A Nanobody Against the N-Terminal Domain of a DjlA-Like Protein

The target was a Maribacter protein containing a co-chaperone DjlA N-terminal domain, and the sequence used may represent just one domain of it.

Target sequence: MNFEISEKLAIVKVIDALIHADGIVHNGEIHAFGKLMKILDFDANFLIQARFLETEQSISMVRNFSQEKKDMLENLMAEMAKADGFVHQKEIDMMENVLSAIKLQMHSSV

The binder was a nanobody of 114 residues, numbered sequentially along the chain rather than by an antibody scheme.

Starting sequence: QVQLVESGGGLVQAGGSLRLSCAASGSTSDIIIMGWYRQAPGKQRELVAAITSRGNIFYADSVKGRFTLSRDNAKNTVYLQMNSLKPEDTAVYYCNVISKGQYWGQGTQVTVSS

Co-folded model of the target and the binder:
């Protein structure tokens, strides 16, 4: 899985903005963000850069991903769900909000 | 794909000023962030200041009020005006550009003597 650096920043910004949208950061969201950092392989400086990007610009970039890049993002969400064998409800909610923001639906399995 | 040319470093007395510049060339239309990192001996490289393509500017707390970042869009060049320099600002300063990839300058030495 390989996103361009600018695409990684946009993904991180969108997720960070959704996590902080209500002013409360839940344990499940902290856990999900830790998984994201490992999967996308970024550090505190990268996070600082992502946080000062404009939210609307970052959403627009992710929405304009090719279908291939949207599929890669969906796979990233699936990797986050599997990273430690546990999935918090707040992780599921965050992933659904990301997919809704880019106009994709998470494929459900029974 | 992006080439960076840095200039403006050197030796200065504490309280003095320096202006760094970084000109980007090549595939510059996709640049989303330009800025500066620094690395002091034995320290990790740290983000000093950055500007987005939309004009948002970040400063590290250690340099706020003393350093000013600006961009000349026509020249794809960023400038770091460093005022009220302190010995702790001594480092190699690296230009950094983010577009499809991440690009670094070769670094310019800034030395602030007491």
């Amino acid at each position: 899985m390989n996103f361009e650096i600018s695409e990684k920043l946009a993904i991180v910004k969108v997720i960070d903005a959704l996590i902080h949208a209500d002013g409360i950061v839940h344990n499940g969201e902290i856990h999900a963000f830790g998984k994201l950092m490992k999967i996308l392989d970024f550090d505190a400086n990268f996070l600082i850069q992502a946080r000062f990007l404009e939210t609307e610009q970052s959403i627009s970039m992710v929405r304009n991903f090719s279908q291939e890049k949207k599929d890669m993002l969906e796979n990233l969400m699936a990797e986050m769900a599997k990273a430690d064998g546990f999935v918090h409800q707040k992780e599921i909610d965050m992933m659904e909000n990301v997919l809704s923001a880019i106009k994709l639906q998470m494929h459900s399995s029974v | 794909q992006v080439q960076l040319v840095e200039s403006g470093g050197g030796l200065v007395q504490a309280g003095g000023s320096l202006r760094l510049s970084c000109a980007a060339s090549g595939s510059t239309s996709d640049i989303i962030i330009m800025g500066w990192y620094r690395q002091a001996p034995g320290k990790q490289r740290e983000l000093v200041a950055a500007i987005t393509s939309r004009g948002n500017i970040f400063y590290a707390d250690s340099v706020k009020g003393r350093f000013t970042l600006s961009r000349d869009n026509a020249k794809n060049t960023v400038y770091l005006q460093m005022n009220s320099l302190k010995p702790e600002d001594t480092a190699v300063y690296y230009c950094n550009v983010i577009s499809k990839g991440q690009y670094w300058g070769q670094g310019t030495q800034v030395t602030v003597s007491s």

The site combined the target's helical residues I5, S6, L9, N45, I48, Q49, F52 and Q57 with its loop residues E4, L53 and E54, placing hydrophobic side chains among polar ones. The nanobody met it with all three CDR loops and with framework residues Y37 and L47. All structures and changes in binding were computed, and none was checked by experiment. Each design was built from the best so far, called the incumbent, and compared with it.

The prediction for the first design, N56M/S99K, was that it greatly weakened binding. In CDR2, N56 had hydrogen bonded to target E54 and the backbone of target F52, a role methionine cannot fill. In CDR3, S99 had hydrogen bonded to target S6, and lysine may have needed more room. No reliable complex emerged to separate these effects, and the starting sequence remained the incumbent.

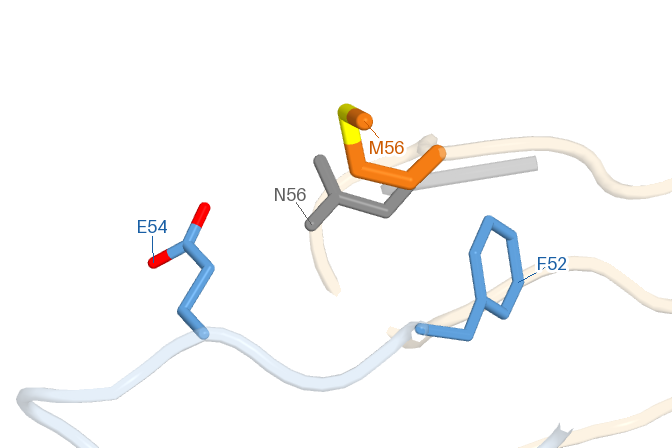
N56M beside target F52 and E54, with the old side chain gray, the new one orange and target residues blue. Each close-up shows one of several predicted models, with close polar atoms joined by dashes; only those that persist from model to model count as bonds in the text.

Introducing I32T/R54L/K100Y sharply decreased predicted affinity. Binder I32, in CDR1, had rested against target S6, while binder R54 lay against target E54 and Q57, and binder K100 against target E4. The replacements shrank a hydrophobic side chain and removed positive charges beside glutamates. Any of this could have mattered, but the binding mode was uncertain, and none was kept.

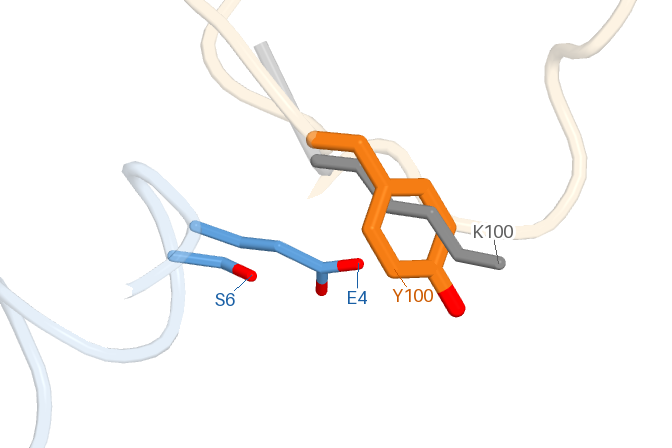
K100Y, laid onto the earlier design's pose, near target E4 and S6.

The I32T/I51Y/S53T variant, set against the incumbent, was a far weaker binder in the calculation, with no dependable pose. In CDR2, I51 had made no steady target contact and S53 had only grazed target Q57. The recurrence of I32T cast suspicion on it, although a bulky tyrosine at position 51 might also have disturbed the nanobody's own packing. The incumbent stood.

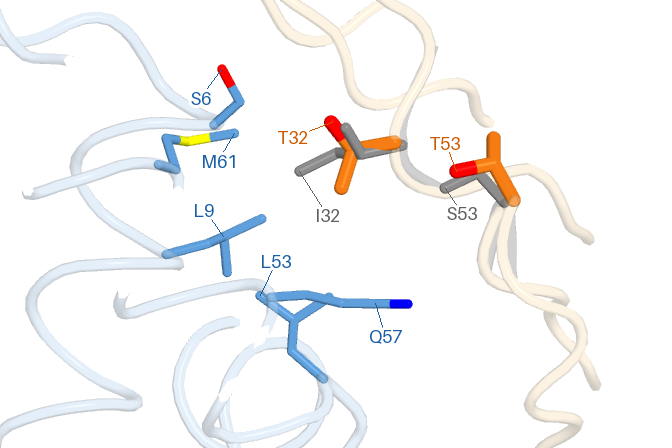
I32T and S53T with target S6, L9, L53, Q57 and M61.

The expected effect of S53N/R54S was much stronger binding. Asparagine at binder position 53 still only brushed target Q57, and serine at 54 largely gave up the arginine's packing against target E54 and Q57. The gains appeared elsewhere, as binder I32 reached target L9 and binder L47 reached target Q49. Removing the long arginine may have let the nanobody settle more closely, though neither replacement was tested alone. This design became the incumbent.

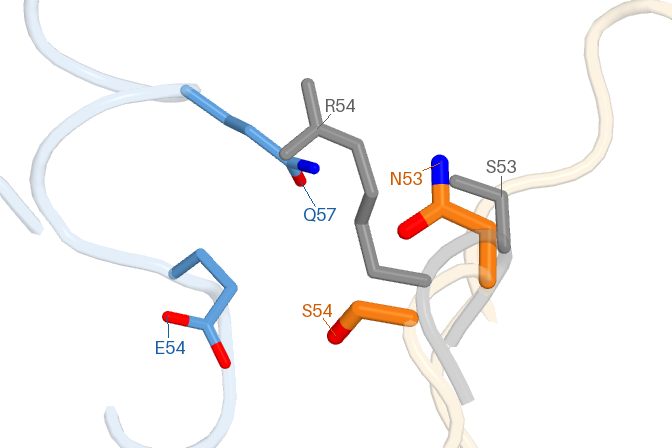
R54S and S53N beside target E54 and Q57.

Introducing I98L/S99A/G101D into CDR3 increased predicted affinity. Binder L98 packed against target I5 and L9 as isoleucine had, and D101, like the glycine, scarcely touched target I5. Binder A99 kept the hydrogen bond to target S6, which joined the two backbones and needed no hydroxyl. Binder I33 gained contact with target L9, and binder A50 with target Q49, suggesting a snugger overall fit. The three replacements were carried forward together in the new incumbent.

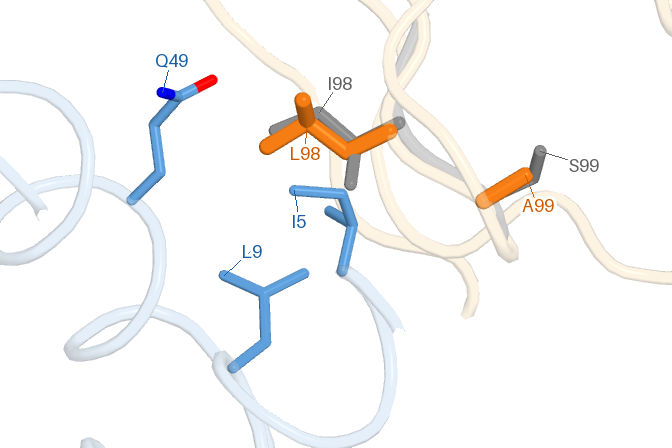
I98L and S99A with target I5, L9 and Q49.

The I32Y/S54L variant was computed to bind far more weakly than the incumbent. Binder I32 by now sat against target S6, L9 and L53, where an aromatic ring may have been too large. Leucine at binder position 54 put a hydrophobic group near polar target E54 and Q57. With no convincing complex to inspect, the cause stayed open, and both were discarded.

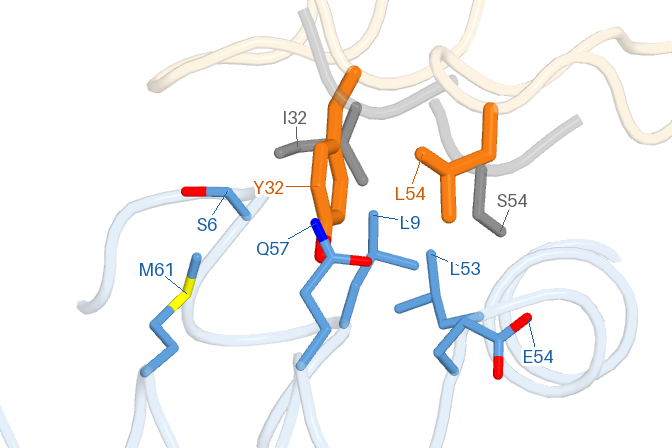
I32Y and S54L with target S6, L9, L53, E54, Q57 and M61.

The prediction for S54T/F58Y was that binding stayed about the same. Binder T54 packed against target E54, which the serine had hardly reached. At binder position 58 in CDR2, tyrosine preserved the phenylalanine's packing against target I48 and F52, as might be expected with the ring retained. The added contact brought no clear advantage, so the incumbent was unchanged.

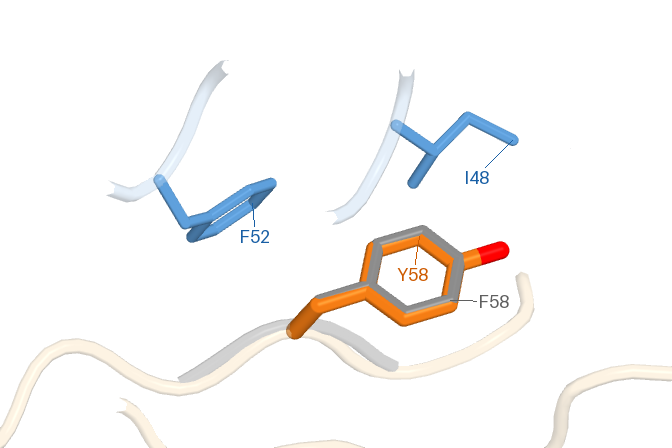
F58Y beside target I48 and F52.

Introducing N56Q/F58M greatly lowered predicted affinity and left the pose unresolved. Glutamine kept the amide of binder N56 but extended it by a carbon, possibly spoiling the hydrogen bonds to target E54 and the F52 backbone. Methionine removed the flat ring that had covered target I48 and F52. Either could account for the loss, and neither was retained.

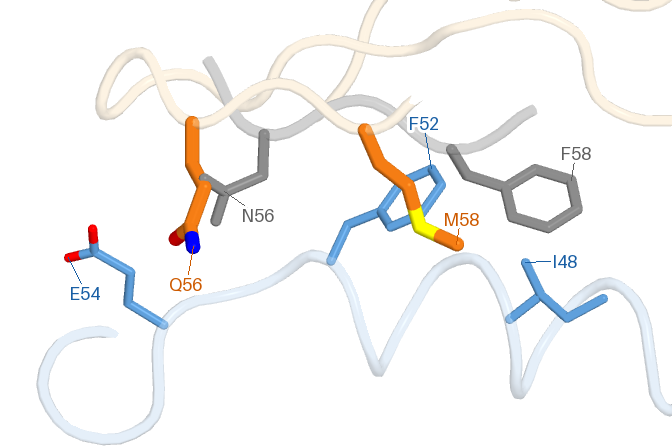
N56Q and F58M with target I48, F52 and E54.

The S54N/I57V variant was modelled as roughly equivalent to the incumbent. Binder N54 packed against target E54 and hydrogen bonded to target Q57, while binder V57, like the isoleucine, only skimmed target F52. A hydrogen bond at an interface edge may gain little when water could supply the same partner. The incumbent kept its place.

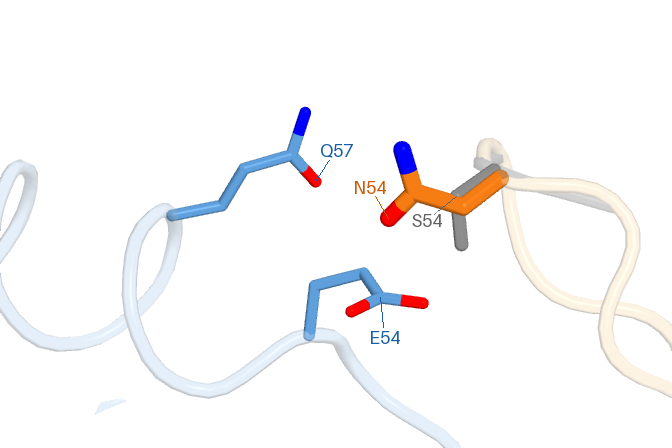
S54N beside target E54 and Q57.

The expected effect of T52S/F58Y/A99K was much weaker binding, and no trustworthy pose was found. Binder T52 had packed against target F52 and L53, and serine lacked its methyl group. Lysine again placed a long chain where the binder backbone paired with target S6. Since F58Y had been tolerated alongside S54T, the other two replacements were likelier causes. All were dropped.

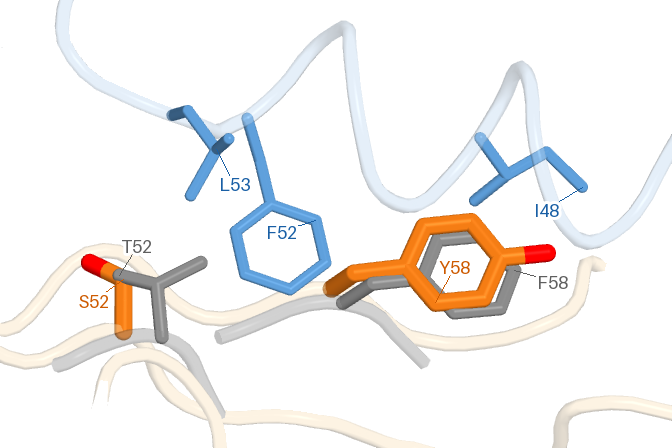
F58Y and T52S with target I48, F52 and L53.

Introducing I33S/D101W decreased predicted affinity by a large margin. Binder I33, in CDR1, had packed against target L9, Q49 and L53, whereas serine offered only a hydrogen bond to Q49. Binder W101 reached target E4, but binder T52 lost contact with target L53, and binder N53 lost the hydrogen bond it made to target Q57 in the incumbent. The new contacts apparently could not repay the lost hydrophobic packing, and the design was set aside.

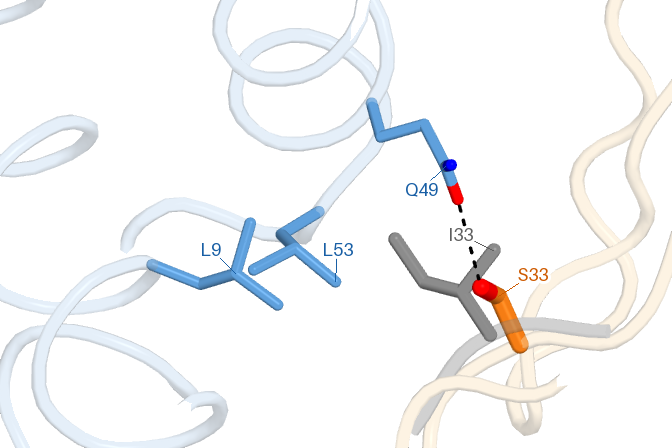
I33S with target L9, Q49 and L53.

The I33L/F58Y/A99W variant was a far weaker predicted binder than the incumbent, without a credible pose. Leucine kept binder position 33 hydrophobic but branched differently against target L9, Q49 and L53. Tryptophan may have disturbed the backbone pairing between binder position 99 and target S6. Both were more suspect than the previously tolerated F58Y, and nothing was carried forward.

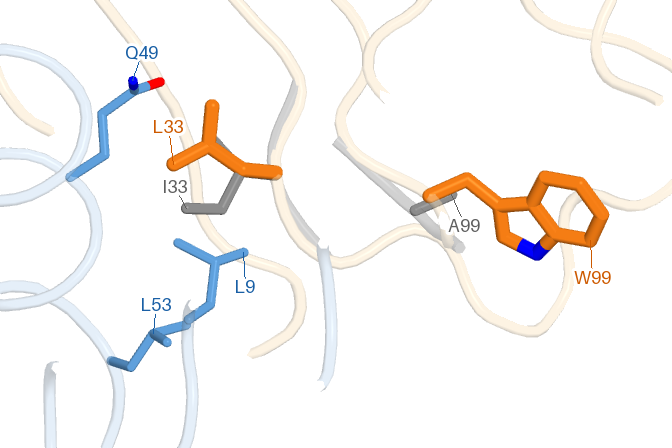
I33L and A99W, laid onto the earlier design's pose, with target L9, Q49 and L53.

The prediction for A50L/A99D was a steep fall in binding strength. Binder A50, in CDR2, already touched target Q49, so leucine may have had too little space. Aspartate introduced a negative charge beside the backbone pairing with target S6. The complex could not be placed with confidence, and the incumbent remained.

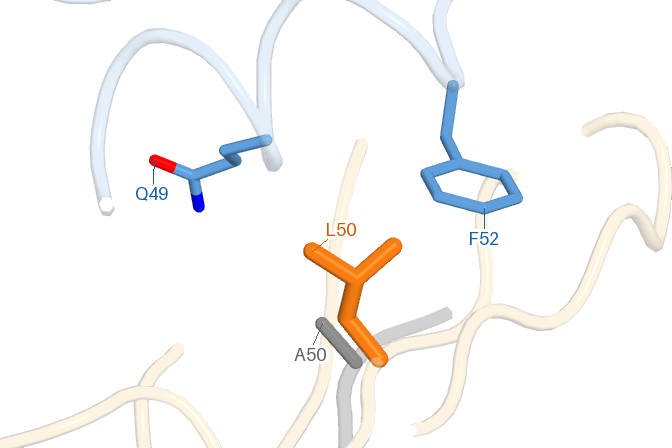
A50L beside target Q49 and F52.

Introducing N96S/A99I into CDR3 markedly reduced predicted affinity, again leaving no reliable pose. Binder N96 had only lightly touched target Q49, and binder A99 met target S6 through its backbone, so the contacts offered little explanation. The branched isoleucine may have altered the shape of the loop. Neither replacement was kept.

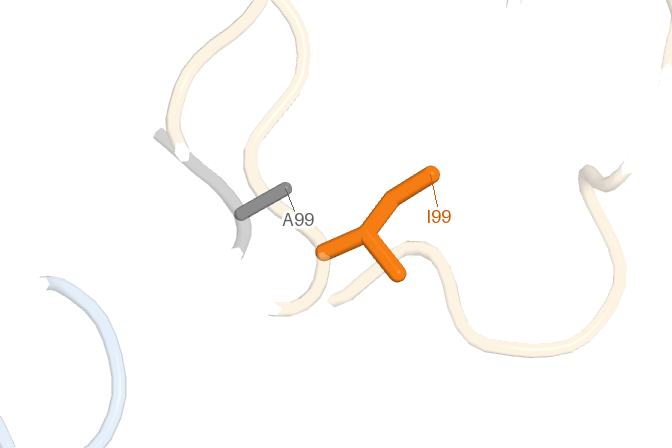
A99I, with no target residue close enough to be drawn.

The N53D/N96G variant was expected to bind far more weakly than the incumbent. Binder N53 had hydrogen bonded to target Q57, and aspartate could accept such a bond but not donate one. Glycine at binder position 96, near target Q49, might have loosened the base of CDR3. An uncertain pose left both ideas unresolved, and the design was rejected.

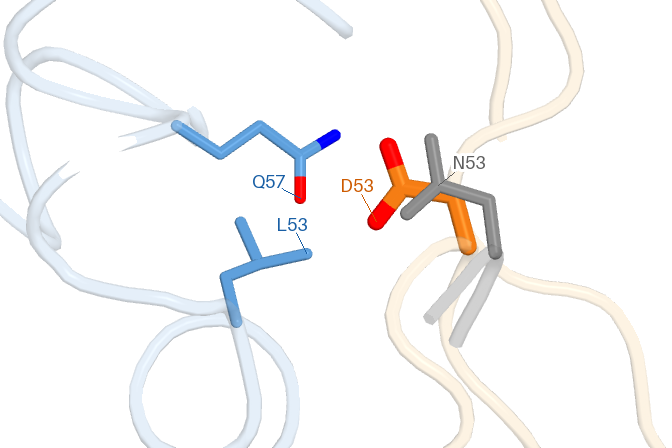
N53D, laid onto the earlier design's pose, near target L53 and Q57.

The prediction for I57L/F58L/L98V was that it greatly weakened binding. Binder L57 stayed marginal to target F52, while binder L58 held F52 but lost target I48. The shorter binder V98 only grazed target I5, L9 and Q49. Binder I33 and A50 gained contact with target F52, and binder N96 hydrogen bonded to target Q49, but binder I32 and I33 lost target L9, and binder L47 lost target N45. The smaller side chains seemed to shift the nanobody off part of the hydrophobic surface, and the incumbent stayed.

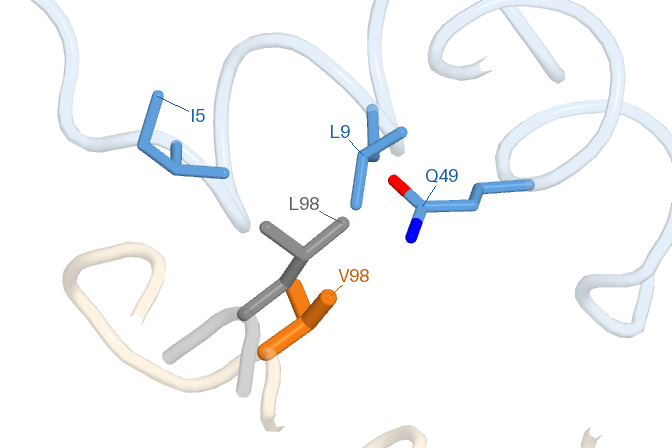
L98V with target I5, L9 and Q49.

The best design overall was therefore S53N/R54S/I98L/S99A/G101D, which had a confidently modelled interface and was predicted to bind far more strongly than the starting nanobody.

Final sequence: QVQLVESGGGLVQAGGSLRLSCAASGSTSDIIIMGWYRQAPGKQRELVAAITNSGNIFYADSVKGRFTLSRDNAKNTVYLQMNSLKPEDTAVYYCNVLAKDQYWGQGTQVTVSS

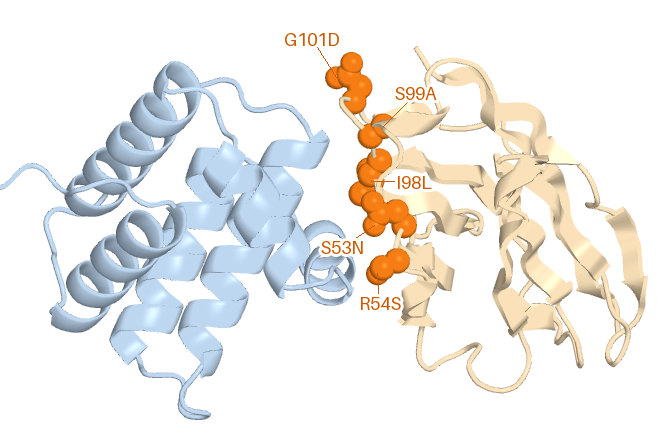
The final complex, with the target pale blue, the binder pale orange and side chains that differ from the start as orange spheres.

The predictions favored close hydrophobic coverage of this target: binder I32, I33 and L98 over target I5, L9 and L53, binder T52 against target F52 and L53, and phenylalanine or tyrosine at binder position 58 over target I48 and F52. Polar anchors completed the interface, with binder Y37 bonded to target Q49, N53 to target Q57, and N56 to target E54 and the F52 backbone. The backbones of binder A99 and K100 paired with target S6 and I5.

They also favored small side chains at binder positions 50 and 99 and a compact polar one at 54, where serine, threonine and asparagine fared alike. They argued against shrinking or reshaping the main hydrophobic residues, replacing N56, or putting bulk or charge at 99, and they gave little reward for extra contacts at the edge. Because every design combined replacements, these preferences remain inferences from groups of changes.